# Designing a Minibinder Against a Bacterial Cytotoxin

The target is a cytotoxin from Thermodesulfobacteriota; the sequence may be one domain of it.

Target sequence: MDSKRTKAFKSLFNNLPDNIKESARKQYKVFLENQSHPSLRRKQVGSTRNNRFKVYEVTICMGYRATYFRDEDVYVWFWIGTHDSFDKRY

Starting design: MTKEELEELLEEILEKMSDEELKELADIIENIQAYFYGLESRLIAAGIPISEFAEEYKTAQEILNFAFFDLYLQVLAERQYRKEAEQ

Here is the predicted structure of the unmutated complex.
Amino acid sequence: MDSKRTKAFKSLFNNLPDNIKESARKQYKVFLENQSHPSLRRKQVGSTRNNRFKVYEVTICMGYRATYFRDEDVYVWFWIGTHDSFDKRY
Amino acid sequence: MTKEELEELLEEILEKMSDEELKELADIIENIQAYFYGLESRLIAAGIPISEFAEEYKTAQEILNFAFFDLYLQVLAERQYRKEAEQ
Repeated sequence: MDSKRTKAFKSLFNNLPDNIKESARKQYKVFLENQSHPSLRRKQVGSTRNNRFKVYEVTICMGYRATYFRDEDVYVWFWIGTHDSFDKRY
Repeated sequence: MTKEELEELLEEILEKMSDEELKELADIIENIQAYFYGLESRLIAAGIPISEFAEEYKTAQEILNFAFFDLYLQVLAERQYRKEAEQ
């Protein structure tokens, strides 16, 4: 597993409240151990590049989500933020 | 124009861009998002709740999240695709 965080993800993460940062770190450890762990509530929310890269959302905690897209063994985390901000996108 | 037609046009445009142009576009989007969320975080930390933000600010935030989220994703995906094709 090769997990990458974009600059936007890092900036969004750094601007989170401290308790939310801690929840994100806990959920990332869960993700590394088992990507299908029920607490992640992982779901596909889209795809890109002619359905080649699937886009997933995971739950950080109440009110917060993070997203990545997957290219084989590469995971690109590109957004983290409030659930309300994410839903307004669609 | 349909959403599908727009997506095809964007893909064509991105495929013709150089690696350096794609990086510059990604950097621009990243900087805009970082500035926007950095300002929001400072306001919240100063005790100004989101409910006190001007409606124009909230509207701009929504537009930026919508437009740049999808464009950013497409730029990142094209860059990742090129890295894989190289290998």

Every structure and every binding outcome below came from computation; none was measured in a laboratory.

## Helix 3 along the target's strands

Step 1 made three changes to the starting design, the first incumbent: F to N at position 69, D to T at position 70 and Y to R at position 81. Binding with this trio was predicted to worsen greatly, so the incumbent stayed. All three residues sit on the binder's helix 3. F69 had packed on the target's F78, W79 and R89, D70 had paired with R89, and Y81 had packed on R49, R52 and F53. The model gave no reliable placement for the new side chains. One likely contributor is the exchange of an aromatic ring at 81 for a positive charge beside two target arginines.

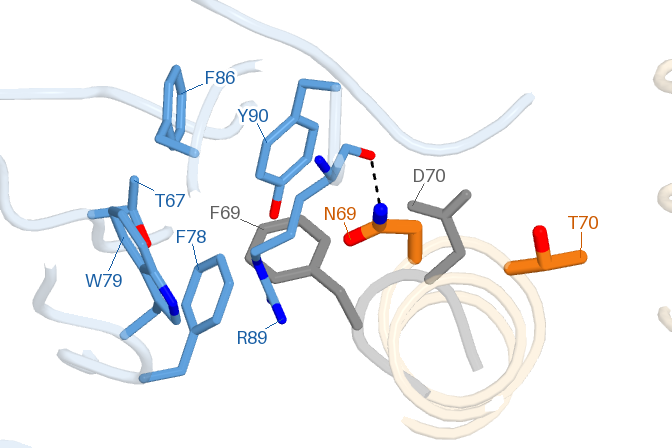
Close-up of F69N and D70T, with the old side chains in gray, the new ones in orange and target residues T67, F78, W79, F86, R89 and Y90 in blue. Throughout, dashed lines are the polar contacts of just the one model drawn; the text counts only contacts that most of the models share.

Step 2 combined F to N at position 69 with Q to R at position 80, also on helix 3. When you put this pair into the binder, predicted affinity for the target falls, and the incumbent was kept. Q80 had packed on the target's F53, F69 and D71 and hydrogen-bonded to D71. No dependable pose came back for the variant. An arginine near the acidic D71 looks reasonable on charge alone, so the contacts do not explain the result.

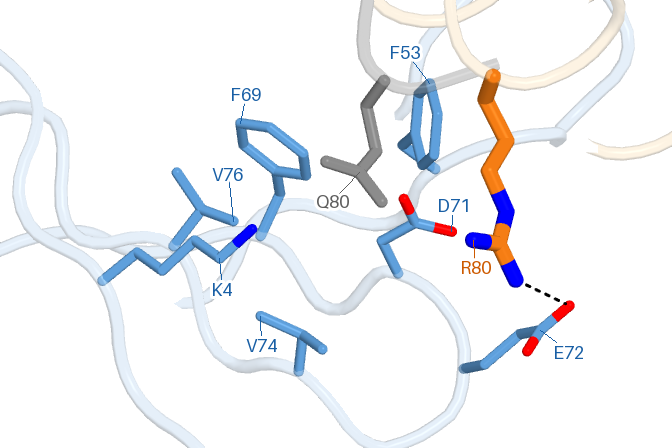
Close-up of Q80R with target residues K4, F53, F69, D71, E72, V74 and V76.

Step 3 changed Q to H at position 74 and A to E at position 77. For this double variant, the predicted strength of binding shrank, and the incumbent stood. Q74 had hydrogen-bonded to the target's T48, while the small A77 had packed on T48 and F53. The new contacts could not be modelled with confidence. A larger, charged glutamate probably fits poorly where alanine had nestled against F53, though the histidine may have contributed too.

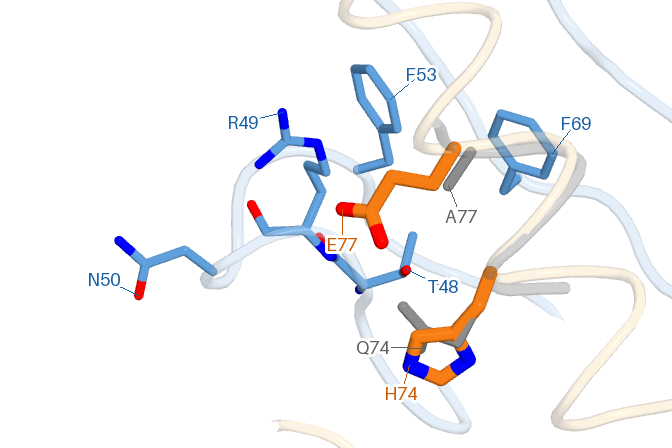
Close-up of A77E and Q74H, laid onto the earlier design's pose, with target residues T48, R49, N50, F53 and F69.

## Helices 2 and 3 around N15 and T48

Step 4 changed G to D at position 38, on helix 2, and Q to K at position 74. As a result of this pair, predicted affinity toward the target was gained, and the variant became the incumbent. G38 had only grazed the target's N15, and D38 made no lasting contact. K74 touched T48 lightly, without the glutamine's hydrogen bond. Elsewhere, D70 lost its salt bridge with R89, but the binder's E84 no longer sat close to the like-charged E72. Relief of that repulsion may have helped; the other contacts do not account for the gain.

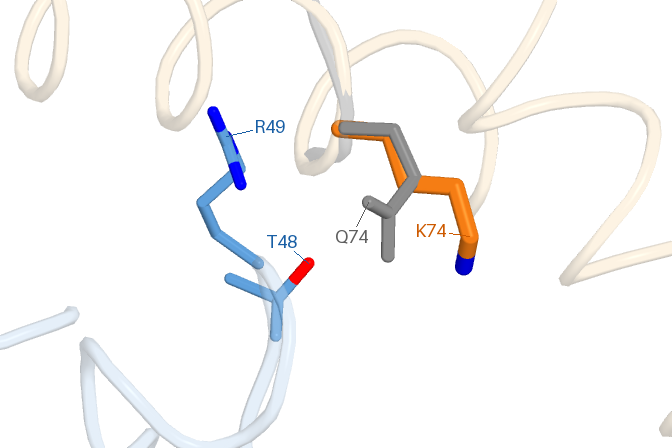
Close-up of Q74K with target residues T48 and R49.

Step 5 changed S to G at position 41, on helix 2, along with F to N at position 69 and L to R at position 76, on helix 3. When these three were introduced into the incumbent, predicted binding to the target was improved, and all were carried forward. S41's hydrogen bond to the target's N15 gave way to slight contact. N69 packed on F78 alone, losing W79, R89 and Y90. L76 had packed on T6, F69 and F78; R76 packed on F53 and F69 and formed a salt bridge with D71. The binder's E30 and N31 also gained hydrogen bonds to K7. The opposite charges of R76 and D71 offer a plausible reason, but the changes were not separated.

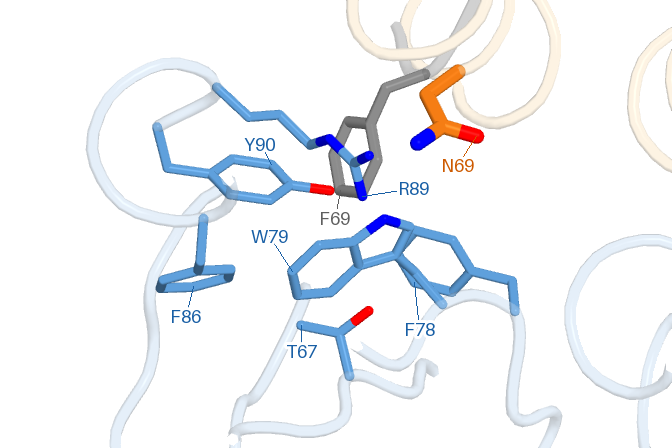
Close-up of F69N with target residues T67, F78, W79, F86, R89 and Y90.

## Helix 3 between R89 and D71

Step 6 changed E to D at position 62 and F to D at position 66. Binding with both aspartates was predicted to hold at about the same level, so the incumbent was retained. Position 62 made no steady contact before or after. F66 had packed on the target's K88 and R89, and D66 kept only R89. The acid's attraction to that arginine may have offset the lost aromatic surface.

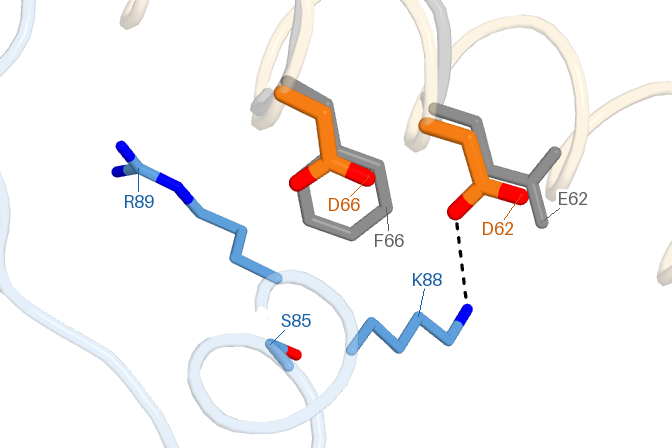
Close-up of F66D and E62D with target residues S85, K88 and R89.

Step 7 brought together E to D at position 15, on helix 1, E to K at position 40, on helix 2, and F to K at position 66. When you put this trio into the binder, predicted affinity for the target falls steeply; the incumbent remained. E15 had formed a salt bridge with the target's R49, E40 had touched nothing steadily, and F66 had packed on K88 and R89. The variant's pose was too uncertain to read. A lysine at 66 would probably be repelled by those two positive residues, but its share of the loss is unknown.

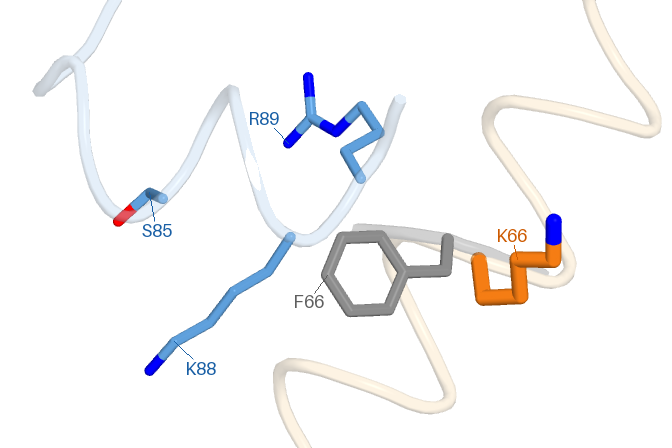
Close-up of F66K, laid onto the earlier design's pose, with target residues S85, K88 and R89.

Step 8 changed Q to K at position 61, F to D at position 66 and Q to R at position 80. For this triple variant, the predicted strength of binding grew, and it became the incumbent. K61, like Q61, had no steady contact, and D66 only brushed R89. Q80 had packed on F53 and hydrogen-bonded to the backbone of R70; R80 packed on F53 and E72 and formed salt bridges with D71 and E72. Those opposite charges probably helped, now in a background that already carried N69 and R76. The binder's E30 also paired with K4, while its E78 lost R49.

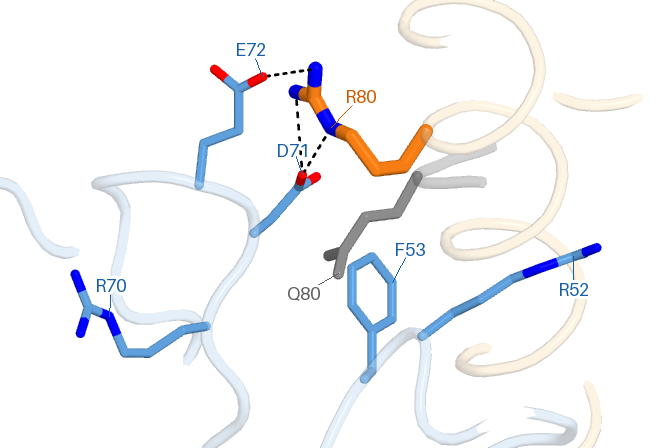
Close-up of Q80R with target residues R52, F53, R70, D71 and E72.

## Helix 3 beside R52 and the nonpolar strands

Step 9 changed S to T at position 18, in a loop, N to T at position 65 and Y to R at position 81. As a result of these changes, much predicted affinity toward the target was lost, and the incumbent stayed. T18 touched nothing, as before, and T65 packed on the target's Y90. Y81 had packed on R52; R81 made no steady contact. The binder shifted, and its E11, Q33 and Y37 lost contacts with R49, A8 and S11. Repulsion between R81 and R52 is one plausible cause.

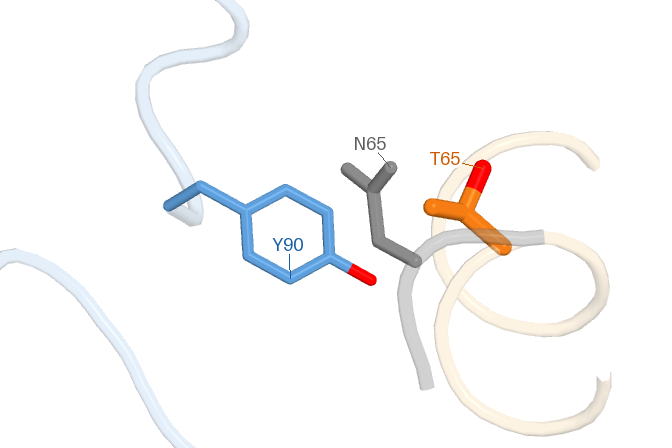
Close-up of N65T, with the old binder laid onto the new pose and target residue Y90.

Step 10 paired I to M at position 44, on helix 2, with Y to R at position 81. When the pair was introduced into the incumbent, predicted binding to the target was severely weakened, and neither change was kept. I44 had made no steady contact, whereas Y81 had packed on R52. The variant could not be placed reliably. Like charge at 81 again offers a possible reason.

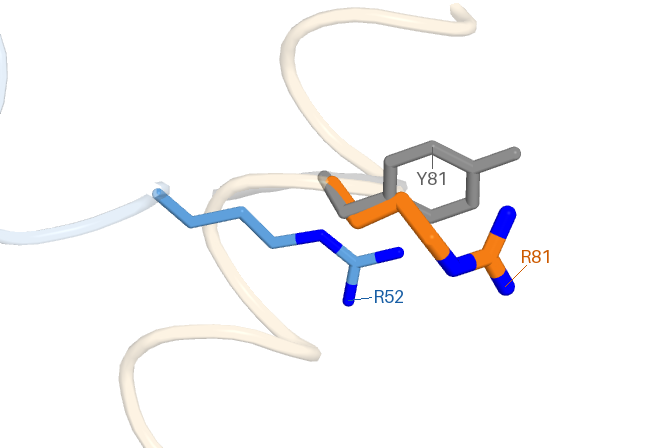
Close-up of Y81R, laid onto the earlier design's pose, with target residue R52.

Step 11 changed E to I at position 11, on helix 1, L to F at position 73 and K to L at position 74. Binding with this trio was predicted to worsen greatly, leaving the incumbent in place. E11 had packed on the target's R49; I11 did not. F73 kept T48, F69 and F78 and added Y90, but lost F53 and V55. L74 lost even K74's light touch on T48. Isoleucine's lack of charge beside R49 may have hurt, though the trio hides each share.

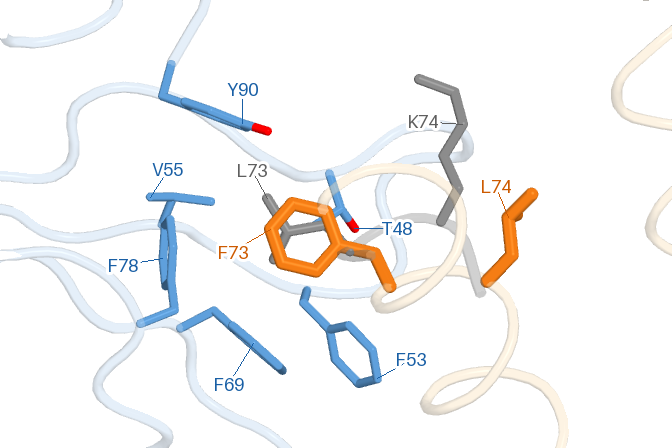
Close-up of L73F and K74L with target residues T48, F53, V55, F69, F78 and Y90.

Step 12 joined Y to F at position 57, on helix 3, to Y to R at position 81. When you put both into the binder, predicted affinity for the target falls sharply; the incumbent was unchanged. Position 57 had no steady contact in either version, while R81 lost the tyrosine's packing on R52. The pose shifted, and the binder's E11, E30 and Q33 lost contacts with R49, K7 and A8. Repulsion at 81 could have contributed.

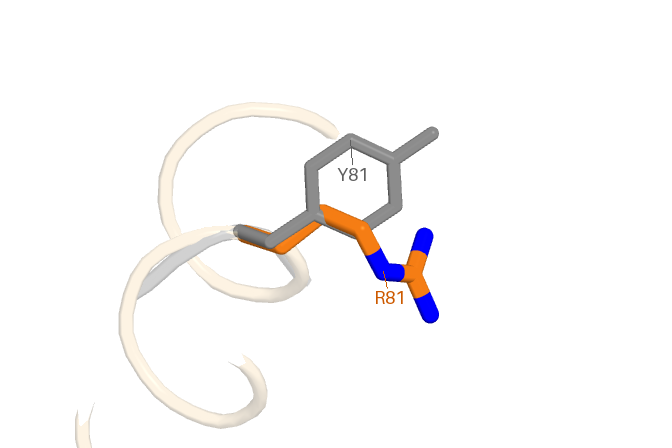
Close-up of Y81R, with the old binder laid onto the new pose and no target residue near enough to be drawn.

Step 13 combined I to T at position 28, on helix 2, with Y to R at position 81. For this variant, the predicted strength of binding shrank greatly, and the incumbent held its place. Position 28 touched nothing steadily before or after, and R81 again lost R52. The binder settled in a different pose, so arginine's poor match to R52 is only a partial, tentative explanation.

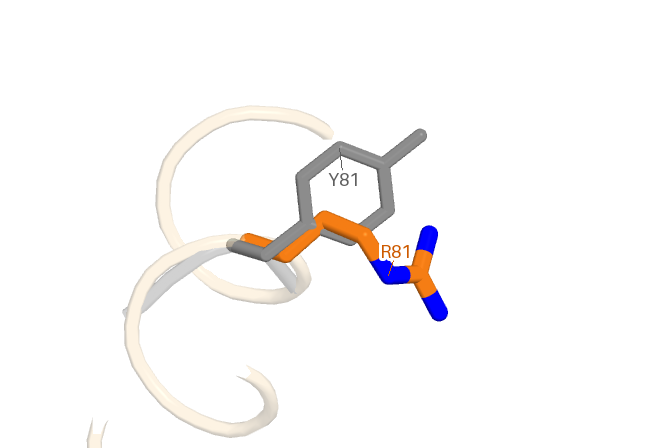
Close-up of Y81R, with the old binder laid onto the new, different pose and no target residue near enough to be drawn.

## Helices 1 and 2 and the centre of helix 3

Step 14 changed D to E at position 38, L to W at position 73 and Y to F at position 81. As a result, predicted affinity toward the target was lost, and the incumbent stayed. D38's hydrogen bond to the target's S11 faded to slight contact. W73 kept T48, F53, F69 and F78, lost V55, and gained a hydrogen bond from its backbone to N50. F81 no longer packed on R52, even though it remained aromatic. Tryptophan's extra bulk may have disturbed the fit.

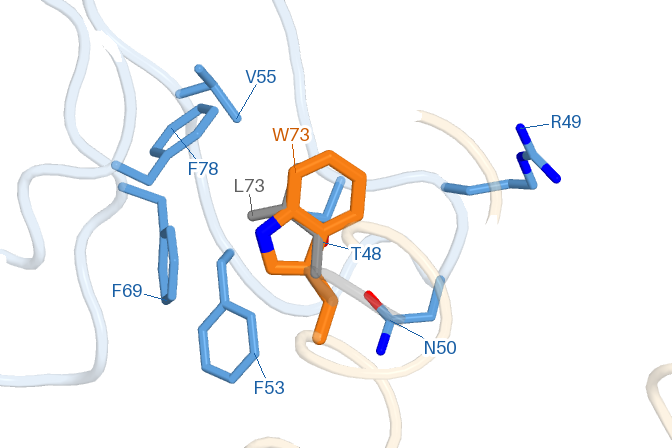
Close-up of L73W with target residues T48, R49, N50, F53, V55, F69 and F78.

Step 15 changed E to H at position 11, D to E at position 38 and G to A at position 41. When these were introduced into the incumbent, predicted binding to the target was weakened, and none was kept. H11 still packed on R49, E38 barely met S11 and N15, and A41 packed on N15 where glycine had only grazed it. Nearby, the binder's Y37 lost its packing on S11 and its backbone hydrogen bond to N15. Even alanine's small added bulk may have crowded this spot.

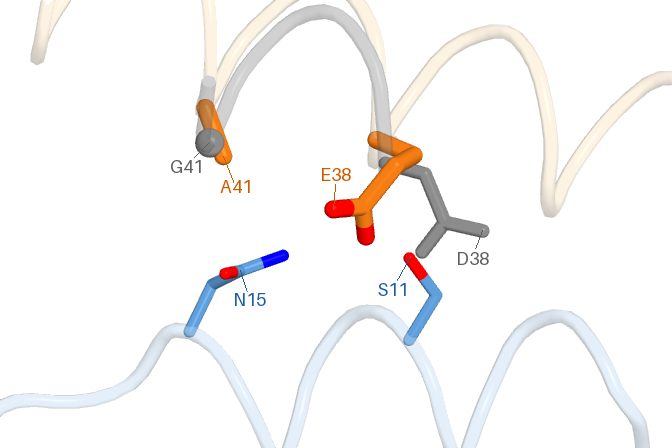
Close-up of D38E and G41A with target residues S11 and N15.

Step 16 changed E to L at position 11 and L to K at position 73. Binding with this pair was predicted to worsen greatly, so the incumbent remained. E11 had packed on R49, and L73 on T48, F53, V55, F69 and F78. No trustworthy pose emerged. A charged lysine among those largely nonpolar residues is a likely problem, though the loss of E11 may also matter.

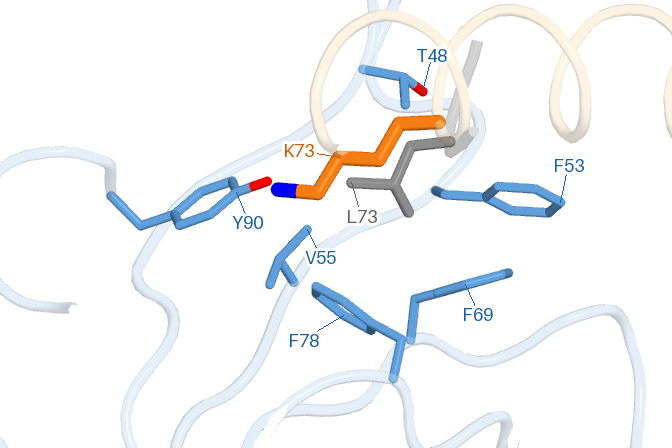
Close-up of L73K, laid onto the earlier design's pose, with target residues T48, F53, V55, F69, F78 and Y90.

## From N15 and K7 across to W79

Step 17 changed G to H at position 41, D to E at position 66 and Y to E at position 81. When you put this trio into the binder, predicted affinity for the target falls steeply, and the incumbent stayed. H41 packed on N15, E66 lost D66's slight touch on R89, and E81 lost R52 despite its opposite charge. The pose shifted, with E11, Q33 and Y37 losing target contacts. Histidine's bulk in glycine's place may have contributed.

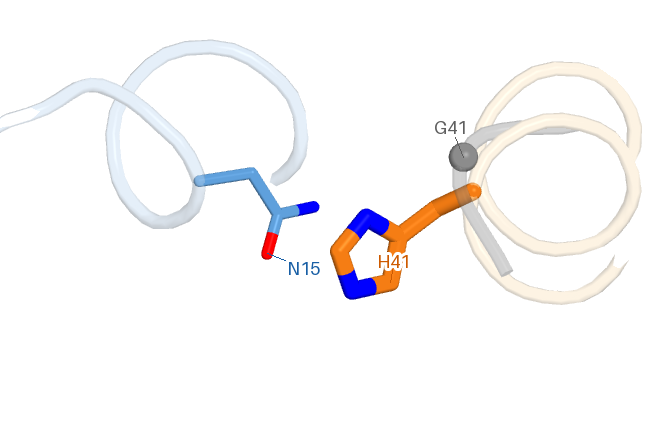
Close-up of G41H, with the old binder laid onto the new pose and target residue N15.

Step 18 changed N to D at position 31 and Q to A at position 33, both on helix 2, plus Y to R at position 81. For this variant, the predicted strength of binding shrank greatly, and the incumbent was kept. N31 had hydrogen-bonded to the target's K7, Q33 had packed on A8, and Y81 had packed on R52. The replacements had no reliable pose. Arginine near R52 is again a plausible factor, but the helix 2 changes cannot be judged separately.

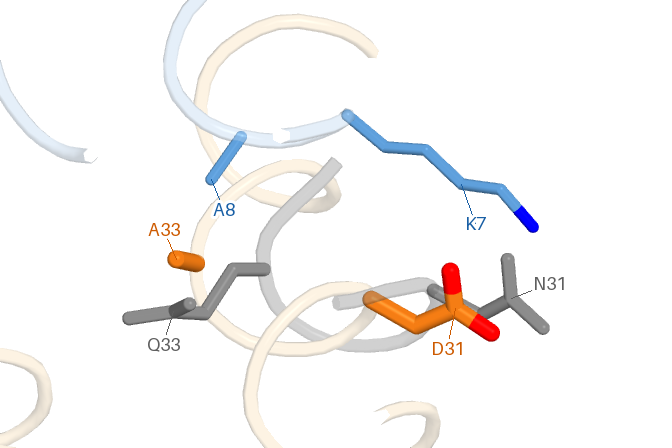
Close-up of N31D and Q33A, laid onto the earlier design's pose, with target residues K7 and A8.

Step 19 changed I to M at position 44 and N to T at position 65. As a result of this pair, predicted affinity toward the target was gained, and the variant became the incumbent. M44, like I44, made no steady contact. T65 touched W79 lightly, where N65 had lightly touched both W79 and R89. These contacts do not explain the gain.

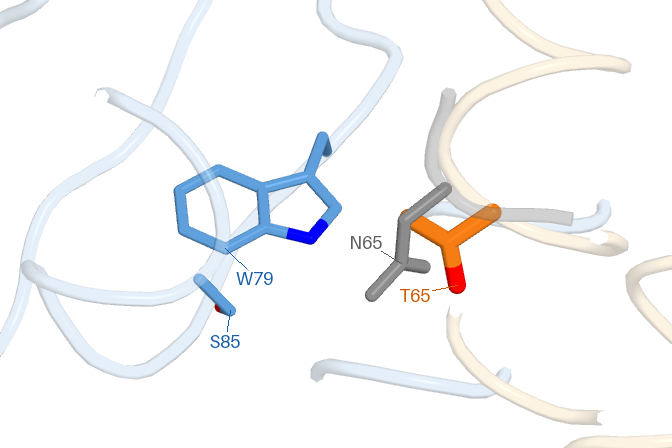
Close-up of N65T with target residues W79 and S85.

## The finished complex

The variant from step 19 was the best overall, with predicted binding far stronger than the starting design's and a confidently modelled interface.

Final design: MTKEELEELLEEILEKMSDEELKELADIIENIQAYFYDLEGRLMAAGIPISEFAEEYKTAKEILTDAFNDLYLKVRAERRYRKEAEQ

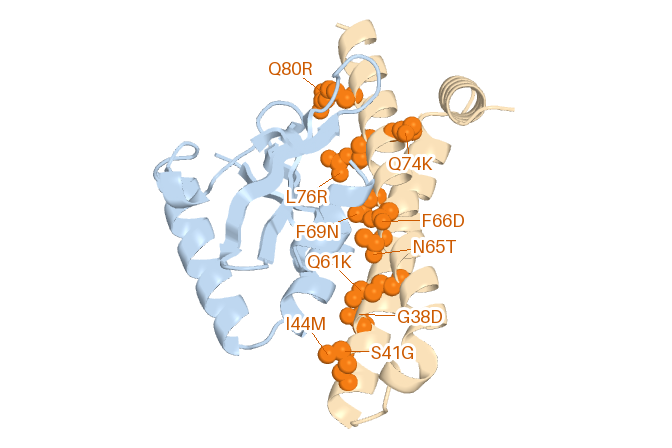
The whole final complex, with the target in pale blue, the binder in pale orange and the side chains that differ from the start shown as orange spheres.

## What this target wants from a binder

The predictions favor matching charge across the interface. On helix 1, E8, E11 and E15 face the target's R49; replacements at 11 and 15 appeared only in losing combinations. On helix 3, R76 and R80 meet the acidic D71 and E72, although arginine at 80 also appeared in one early losing pair. Near R89, aspartate at 66 was tolerated or part of a gain, whereas lysine there came with a large loss.

The nonpolar centre favors leucine at 73, against V55, F69 and F78. Phenylalanine, tryptophan and lysine there all accompanied losses. A small alanine at 77 suits the space beside F53, and glycine at 41 seems preferable to alanine or histidine near N15. On helix 2, Y37 packs on A8, S11 and L12, while E30 and N31 engage K4 and K7.

Tyrosine at 81 is the strongest caution. Arginine there accompanied a large predicted loss every time, and glutamate and phenylalanine also fell in losing sets. None was tested alone, but keeping tyrosine beside R52 is the choice the predictions favor.